# A Nanobody Against a Helical Patch on an HD Domain Protein

Helical surfaces can be awkward to bind. Here small, greasy residues offer shallow places to pack, while charged side chains surround them and want partners of their own. A binder has to cover the first kind without stranding the second.

The target is an HD domain-containing protein from Bacteroidota, part of a family named for its conserved histidine and aspartate residues. The binder is a nanobody of 116 residues. Structures and outcomes alike are computed, not measured, so every effect on binding below is a prediction.

Target sequence: MQLDDAGNFIIQRLKTELPGHLVYHNADHAKDVYDAAKHIAEAQGIAGEELTLLLTAAYYHDSGFLIKAEGHEEESCRIARETLPYYGYTRDEIAKICGMILATRLPQSPQNLLEEILADADLDNLGRDDFFIISERLFLESLYLGKAATKDEWNGQQINFMENHRYFTKSAINLRQAKKDANLGRIKVQV

Starting nanobody: EVQLVESGGGLVQAGGSLRLFCAASGFTVSDYLMAWLRQAPGKRREWVALIIKAGDTDYADSVKDRFTISRDNAKNTVSLQMNSLKPEDTAIYFCARVSSGEKPLWGQGTQVTVSS

Backbone model:
């Protein structure tokens, strides 16, 4: 498994080929999720081949946005199946990567530890200091895609989403739950 | 039965300090996210500070390093220490309780006036 070469390939495609209105679902997000997944995985004692599978999934998880926004998780799996064999990934390894990618679909329903780690990494930003900066980018993208019309509608969607979200891994809970609670409280008191 | 009552507001010169108190009845403050907000004349209510169940705190950029939120579980109160006050801090200050799936509970507010 040639992680660095596969990662460089897909990150370069995201940088050069994504539509400009994708100010959230872009190469920077893929790198952000990679860093979060690595941190959570190391804290959970994940190493070796499993770590490589996870970090590959992090790089690829939103690559389907190269094709379409709706259903991008399945398109990400298609891109992974088409391109990862050239980087020395086996059919069984790619199947595990696709399982992790599909676990990022909302509402999240991971079935194993690697899927839980990627699911937590994908929403790591909910419990960070930069949450409101990142949330503003997602709001602007949502306006363009027709998923929200007003800030009030967006805030209601975010409250509902965050109240129904949970972190799955002990490491993500320890690291992010307190700040997620604070960020949610700020949205709720801002009328 | 369940209520929040703010106190400690008043007139203070710029550069001065004030301490606000929020007394809770009918619930335990450490079981909730508690927040301070303020509303200046002609402006929207804005968030100032919060303290979560676990005790972690957060602040609006405009008050960071000048204001400190704390709670006293024995007295069932939340307080806001306000230092280095500016005329821009003039507002009605409100205490709020935040809970899952419900609208925040608000107090009646206490006036803070900072003279130049």
């Amino acid at each position: 498994m040639q992680l660095d070469d596969a990662g460089n390939f897909i990150i370069q495609r995201l940088k050069t080929e994504l539509p400009g209105h994708l100010v959230y679902h872009n190469a920077d997000h893929a790198k952000d999720v990679y860093d979060a997944a690595k941190h959570i995985a190391e804290a959970q004692g994940i190493a070796g081949e499993e770590l490589t599978l996870l970090l590959t999934a992090a790089y690829y998880h939103d690559s389907g946005f190269l094709i379409k926004a709706e259903g991008h998780e399945e398109e990400s799996c298609r891109i992974a199946r088409e391109t990862l064999p050239y980087y020395g990934y086996t059919r069984d390894e790619i199947a595990k990567i696709c399982g992790m990618i599909l676990a990022t679909r909302l509402p999240q329903s991971p079935q194993n530890l690697l899927e839980e780690i990627l699911a937590d990494a994908d929403l790591d930003n909910l419990g960070r200091d930069d949450f409101f900066i990142i949330s503003e980018r997602l709001f602007l993208e949502s306006l363009y895609l027709g998923k929200a019309a007003t800030k009030d509608e967006w805030n209601g969607q975010q409250i509902n989403f965050m109240e129904n979200h949970r972190y799955f891994t002990k490491s993500a809970i320890n690291l992010r739950q307190a700040k997620k609670d604070a960020n949610l409280g700020r949205i709720k008191v801002q009328v | 039965e369940v209520q929040l009552v703010e106190s400690g507001g008043g007139l203070v010169q710029a550069g001065g300090s004030l301490r606000l108190f929020c007394a809770a009845s009918g619930f335990t403050v450490s079981d909730y996210l508690m927040a301070w907000l303020r509303q200046a004349p002609g402006k929207r209510r804005e968030w100032v500070a919060l303290i979560i169940k676990a005790g972690d705190t957060d602040y609006a950029d405009s008050v960071k390093d000048r204001f400190t939120i704390s709670r006293d579980n024995a007295k069932n109160t939340v307080s806001l220490q306000m230092n280095s006050l500016k005329p821009e801090d003039t507002a009605i200050y409100f205490c709020a309780r935040v809970s899952s799936g419900e609208k925040p509970l608000w107090g009646q507010g206490t006036q803070v006036t900072v003279s130049s």

Both chains are numbered sequentially, so the nanobody numbers follow no antibody scheme. The target's site includes A178, A182, G185 and V189, with E163, K179, D181, R186 and K188 supplying charge. The starting binder packs L50 and I52 on the alanines, pairs D58 with K179, and reaches K188 and E163 through the backbone of its CDR3 loop. Each variant changes the incumbent, the best design so far.

## Variant 1: D56V

What happens when an acidic CDR2 residue becomes a small hydrophobic one?

Result: the predicted effect is neutral, and the incumbent stays. D56 only grazes the target's A178, and V56 does the same. With so little contact either way, the swap probably has little to act on.

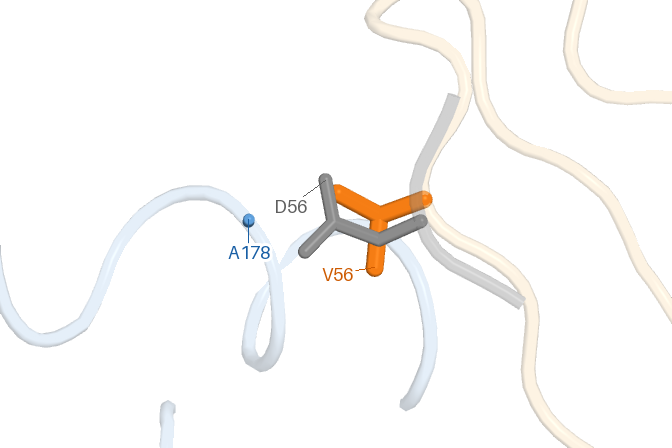
D56V beside target residue A178, with the old side chain gray, the new one orange and the target blue. In every panel, a dashed line is a polar contact in that particular model; the description keeps to bonds found in a majority of the models.

## Variant 2: A96P

Can the start of CDR3 take a proline?

Result: the variant comes out behind in the prediction, and A96 is kept. A96 has no lasting contact with the target, and the P96 model gives no dependable placement of the binder. Proline restricts the backbone, so the harm may be indirect, through the loop's shape.

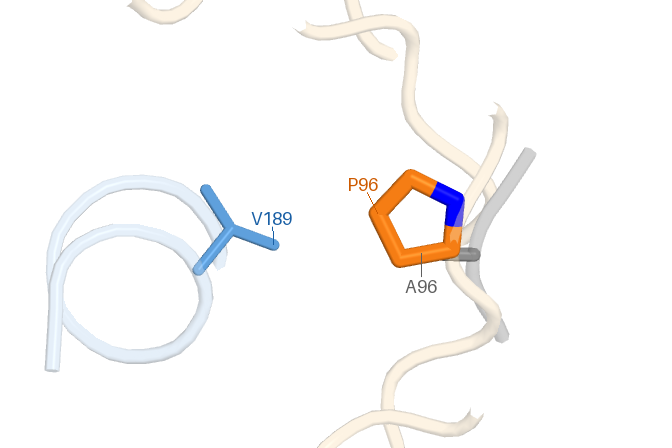
A96P, shown with target residue V189.

## Variant 3: L50G

How much does the leucine side chain at position 50, in CDR2, matter?

Result: the substitution is computed to be strongly unfavorable, so L50 remains. L50 packs on the target's A182 and R186. Glycine has no side chain to replace that packing, a likely reason why the modelled complex loses its definition.

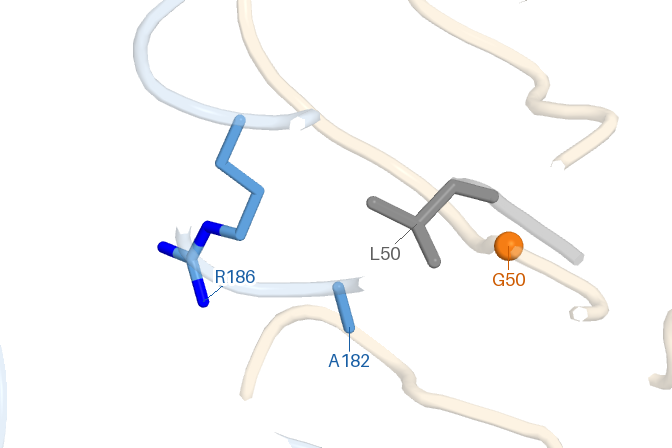
L50G, shown with target residues A182 and R186.

## Variant 4: G101L

Would a large hydrophobic side chain suit the glycine in CDR3?

Result: it is predicted to impair binding severely, and G101 stays. The glycine's backbone hydrogen-bonds to the target's E163. With L101 the complex can't be placed with confidence, perhaps because the added bulk doesn't fit where the loop runs close to the target.

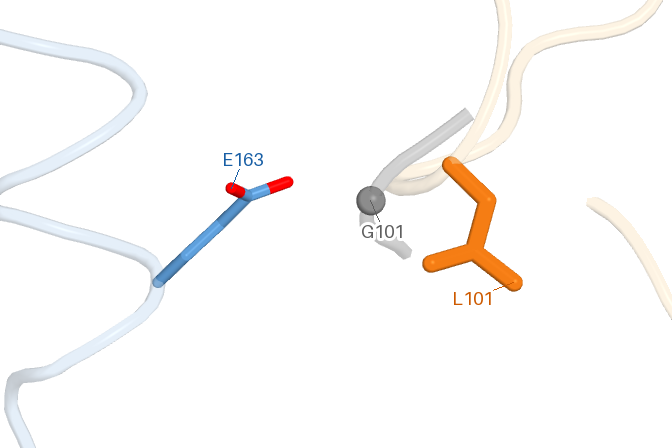
G101L, shown with target residue E163.

## Variant 5: S100K

What does a long, positively charged side chain do in place of a short polar one, next door in CDR3?

Result: the predicted effect is positive and large, and K100 joins the incumbent. S100 has only marginal contact with the target's E163 and K188. The K100 side chain hydrogen-bonds to the backbone of E163 and packs against that residue. Elsewhere, D56 now packs on A178, P104 packs on V189, and the backbone of E102 hydrogen-bonds to K188. Lysine's charge plausibly suits the acidic E163.

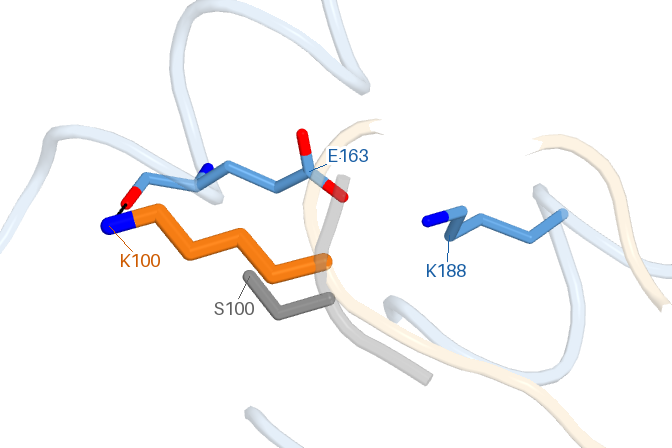
S100K, shown with target residues E163 and K188.

## Variant 6: D58F

Should a CDR2 aspartate give way to a phenylalanine?

Result: the substitution is predicted to improve binding, and F58 is carried forward alongside K100. D58 forms a salt bridge with the target's K179. F58 gives that up and packs across A178, K179 and A182 instead. The broad aromatic ring probably makes better use of the alanines than a small acid can.

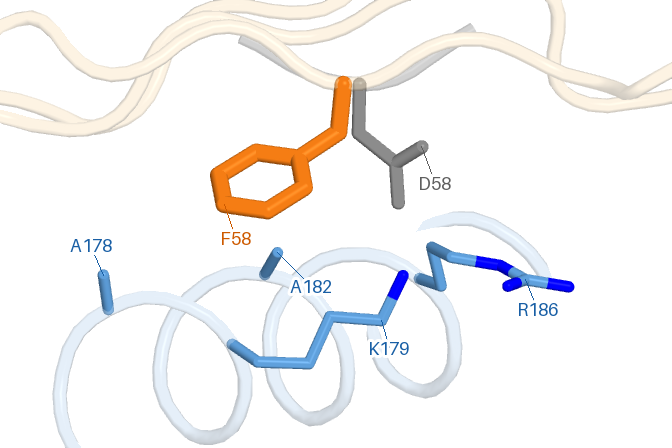
D58F, shown with target residues A178, K179, A182 and R186.

## Variant 7: L33P

Does CDR1 tolerate a proline at position 33?

Result: the variant falls far behind in the prediction, and L33 is retained. L33 packs on the target's G185, whereas P33 leaves the complex without a trustworthy pose. Proline is both smaller and more rigid than leucine, and either difference could be to blame.

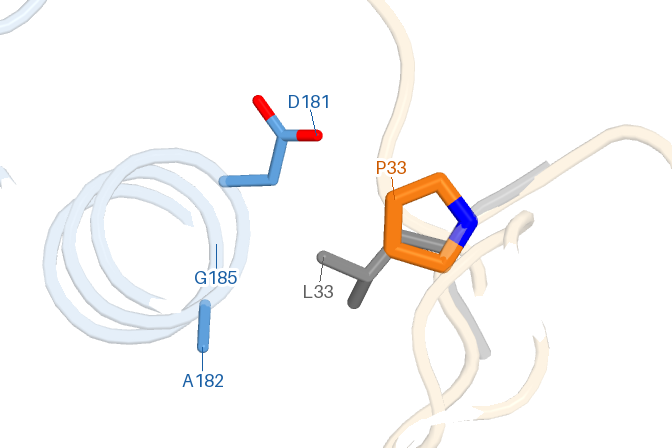
L33P, shown with target residues D181, A182 and G185.

## Variant 8: S99N

Is there any gain in a larger polar side chain at position 99 in CDR3?

Result: no clear change is predicted, and S99 stays. The backbone hydrogen bond to the target's K188 is present with either residue. Because the backbone makes that bond, the side chain's identity may count for little.

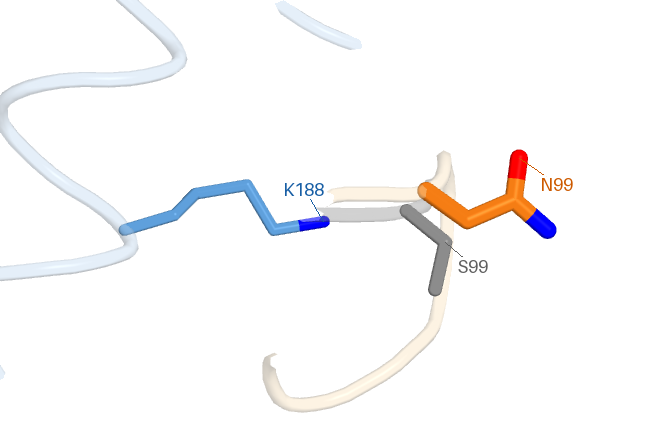
S99N, shown with target residue K188.

## Variant 9: I52F

An aromatic ring can also be tried at position 52 in CDR2. Does it suit this spot?

Result: it is computed to be highly unfavorable, and I52 remains. I52 packs on the target's A178, D181 and A182, while F52 yields no reliable pose. The larger ring may simply not fit in the space isoleucine fills.

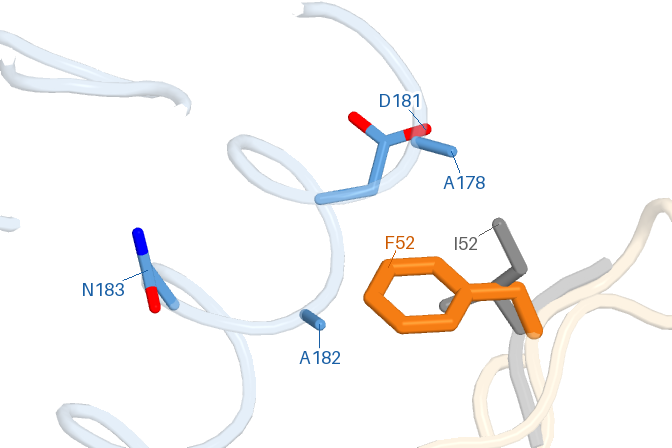
I52F laid onto the earlier design's pose, with target residues A178, D181, A182 and N183.

## Variant 10: V98I

What does one extra carbon do at position 98 in CDR3?

Result: the predicted effect is negative, and V98 is kept. V98 packs on the target's K188; I98 packs on K188 and adds G185 and V189. More contact accompanies a poorer outcome, and the contacts don't explain why.

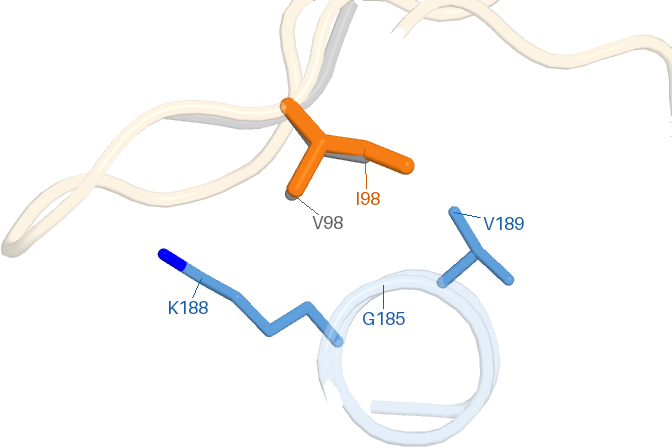
V98I, shown with target residues G185, K188 and V189.

## Variant 11: V98L

The same position can take leucine, with its branch farther along the chain. How does that compare?

Result: this one is predicted to impair binding badly, so V98 stays. L98 packs on the target's G185 and V189 but gives up K188. Three other contacts vanish: L33 with G185, P104 with V189, and the backbone hydrogen bond from E102 to K188. The longer side chain may be displacing its neighbors.

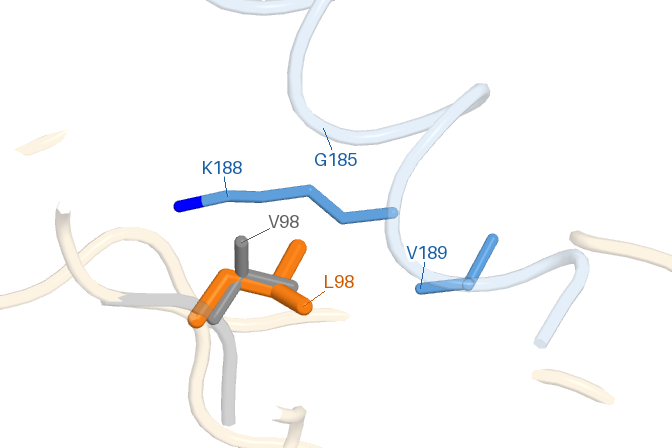
V98L, shown with target residues G185, K188 and V189.

## Variant 12: G101L

Do K100 and F58 make leucine at position 101 more acceptable?

Result: the variant again comes out behind in the prediction, though by less than on the starting design, and G101 remains. L101 has no lasting contact, so the backbone bond to the target's E163 is gone. The E102 bond to K188 and the P104 packing on V189 go too. Bulk at this position still looks costly.

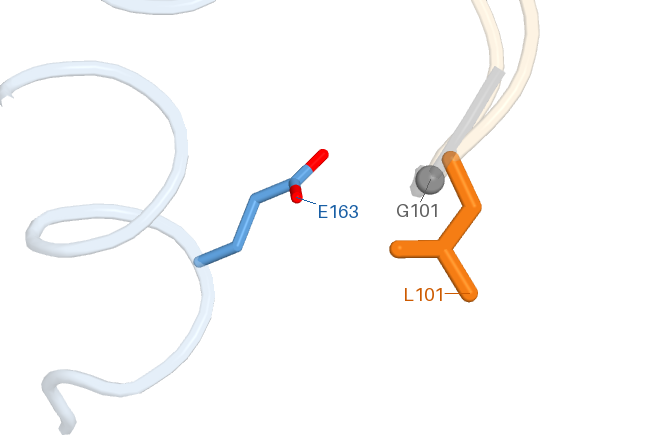
G101L in the newer incumbent, shown with target residue E163.

## Variant 13: E102A

Does the acidic side chain at position 102 in CDR3 do anything for binding?

Result: the predicted effect is close to nil, and E102 is kept. Its backbone hydrogen bond to the target's K188 survives in A102. The glutamate side chain seems dispensable, since that bond doesn't depend on it.

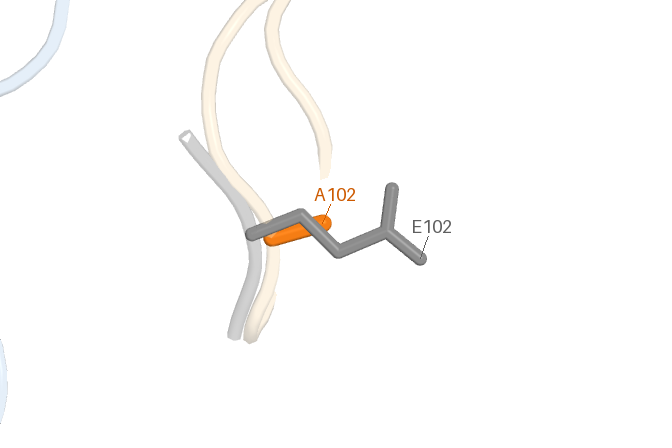
E102A, where no target residue is close enough to be drawn.

## Variant 14: L50I

Can isoleucine stand in for leucine at position 50?

Result: the two are predicted to be about equal, so L50 stays. Both pack on the target's A182 and R186. Similar size and greasiness probably make them interchangeable here.

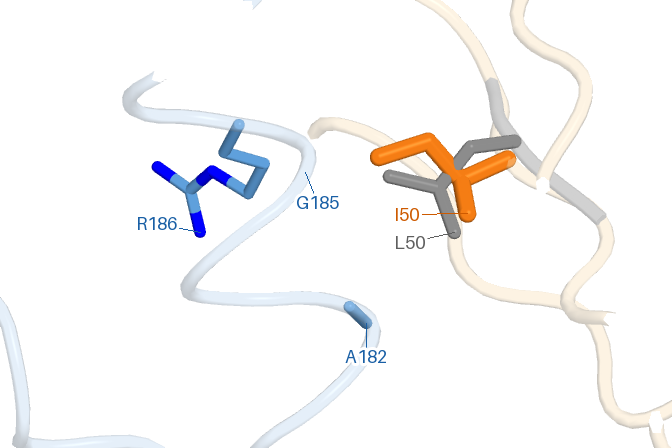
L50I, shown with target residues A182, G185 and R186.

## Variant 15: G101S

If leucine is a big step from glycine, what about serine, one of the smallest side chains?

Result: the substitution is computed to be unfavorable, and G101 remains. The backbone hydrogen bond to the target's E163 fades to a marginal contact, and E102 loses its bond to K188. Even a small side chain may be enough to disturb the loop here.

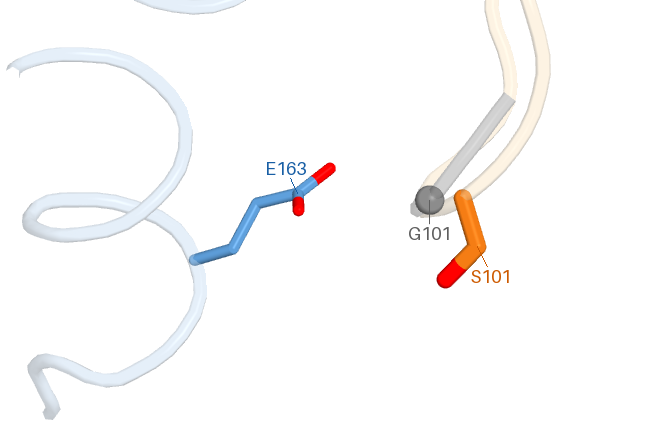
G101S, shown with target residue E163.

## Variant 16: I52N

What if position 52 turns polar?

Result: the predicted effect is negative and large, and I52 is retained. Packing on the target's A178, D181 and A182 shrinks to a faint touch on A178. L33 also loses G185, and D56 loses A178. A polar amide is likely a poor match for the alanines.

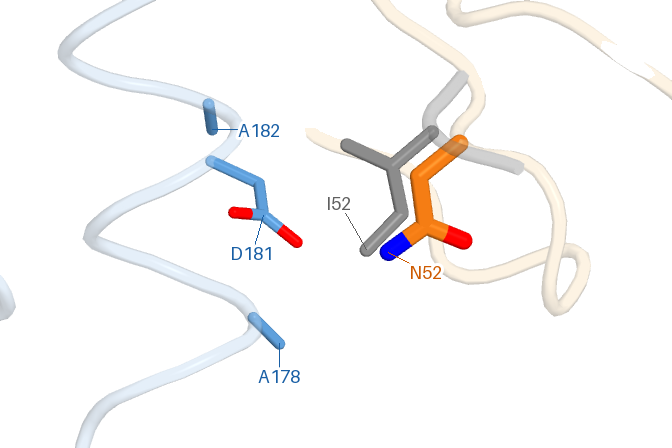
I52N, shown with target residues A178, D181 and A182.

## Variant 17: K100M

Is it lysine's length or its charge that counts at position 100? Methionine is also long and flexible, but neutral.

Result: methionine is predicted to impair binding, and K100 stays. Both side chains pack on the target's E163, so packing alone doesn't account for the difference. The lost positive charge beside an acidic residue is the likeliest cause.

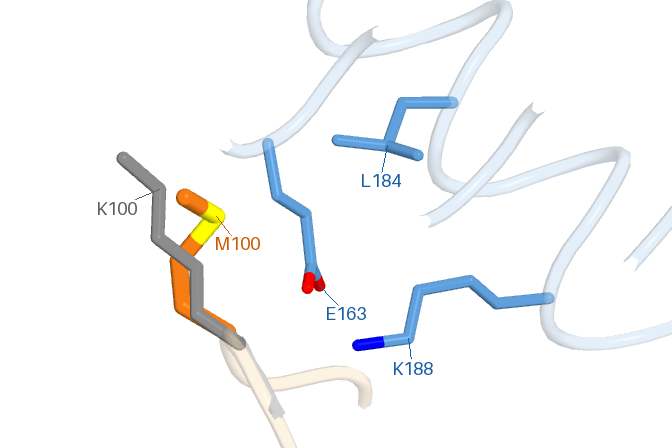
K100M, shown with target residues E163, L184 and K188.

## Variant 18: L33Y

Would a tyrosine, larger and partly polar, serve CDR1 better at position 33?

Result: the variant is far behind in the prediction, and L33 stays. The leucine's packing on the target's G185 has no dependable replacement, as the Y33 complex has no settled pose. Tyrosine's extra size may be too much beside this part of the helix.

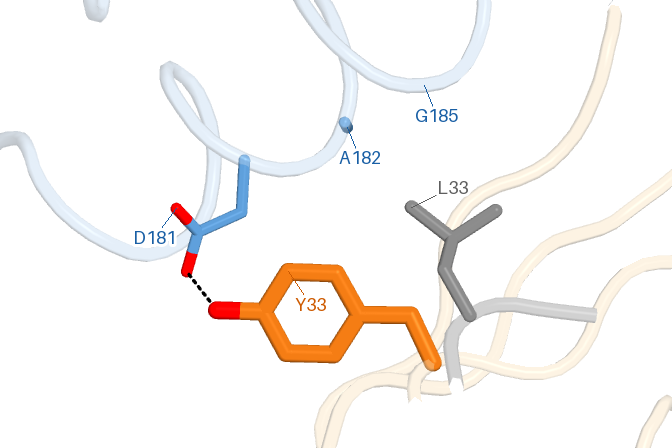
L33Y, shown with target residues D181, A182 and G185.

## The best design

The overall best is the starting nanobody with two substitutions, S100K and D58F. Together they are predicted to bind far better than the start, with a confidently modelled interface.

Final nanobody: EVQLVESGGGLVQAGGSLRLFCAASGFTVSDYLMAWLRQAPGKRREWVALIIKAGDTFYADSVKDRFTISRDNAKNTVSLQMNSLKPEDTAIYFCARVSKGEKPLWGQGTQVTVSS

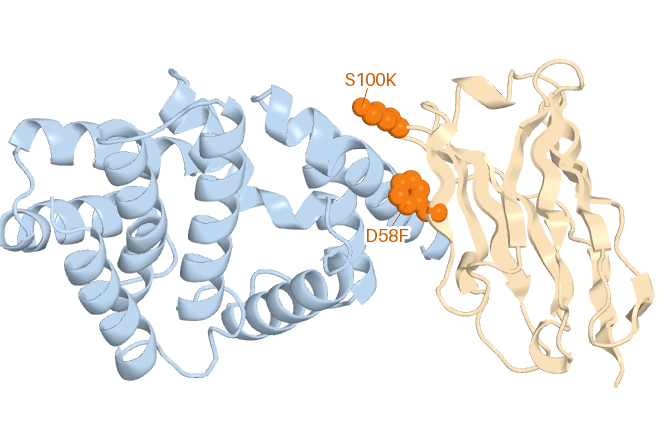
The whole final complex, with the target pale blue, the binder pale orange and the changed side chains as orange spheres.

## What this target wants from a binder

The predictions favor a greasy CDR2 surface over the target's A178 and A182. Position 52 wants isoleucine: both a larger ring and a polar amide do badly. Position 50 accepts leucine or isoleucine but not glycine. Position 58 does better with phenylalanine than with aspartate, even at the price of a salt bridge to K179.

In CDR3, a lysine at position 100 suits E163, and its charge appears to matter as well as its reach. Position 101 should stay glycine, since serine and leucine both weaken the predicted binding. Valine is the best of the three residues tried at 98, for reasons the contacts only partly reveal. Positions 99 and 102 reach K188 through their backbones, so the side chains tried there make little difference.

In CDR1, leucine at 33 is favored over proline and tyrosine. Proline at 96 is also best avoided. The framework residues L37, W47 and W106 pack on the target too, but no variant tests them, so their importance remains open.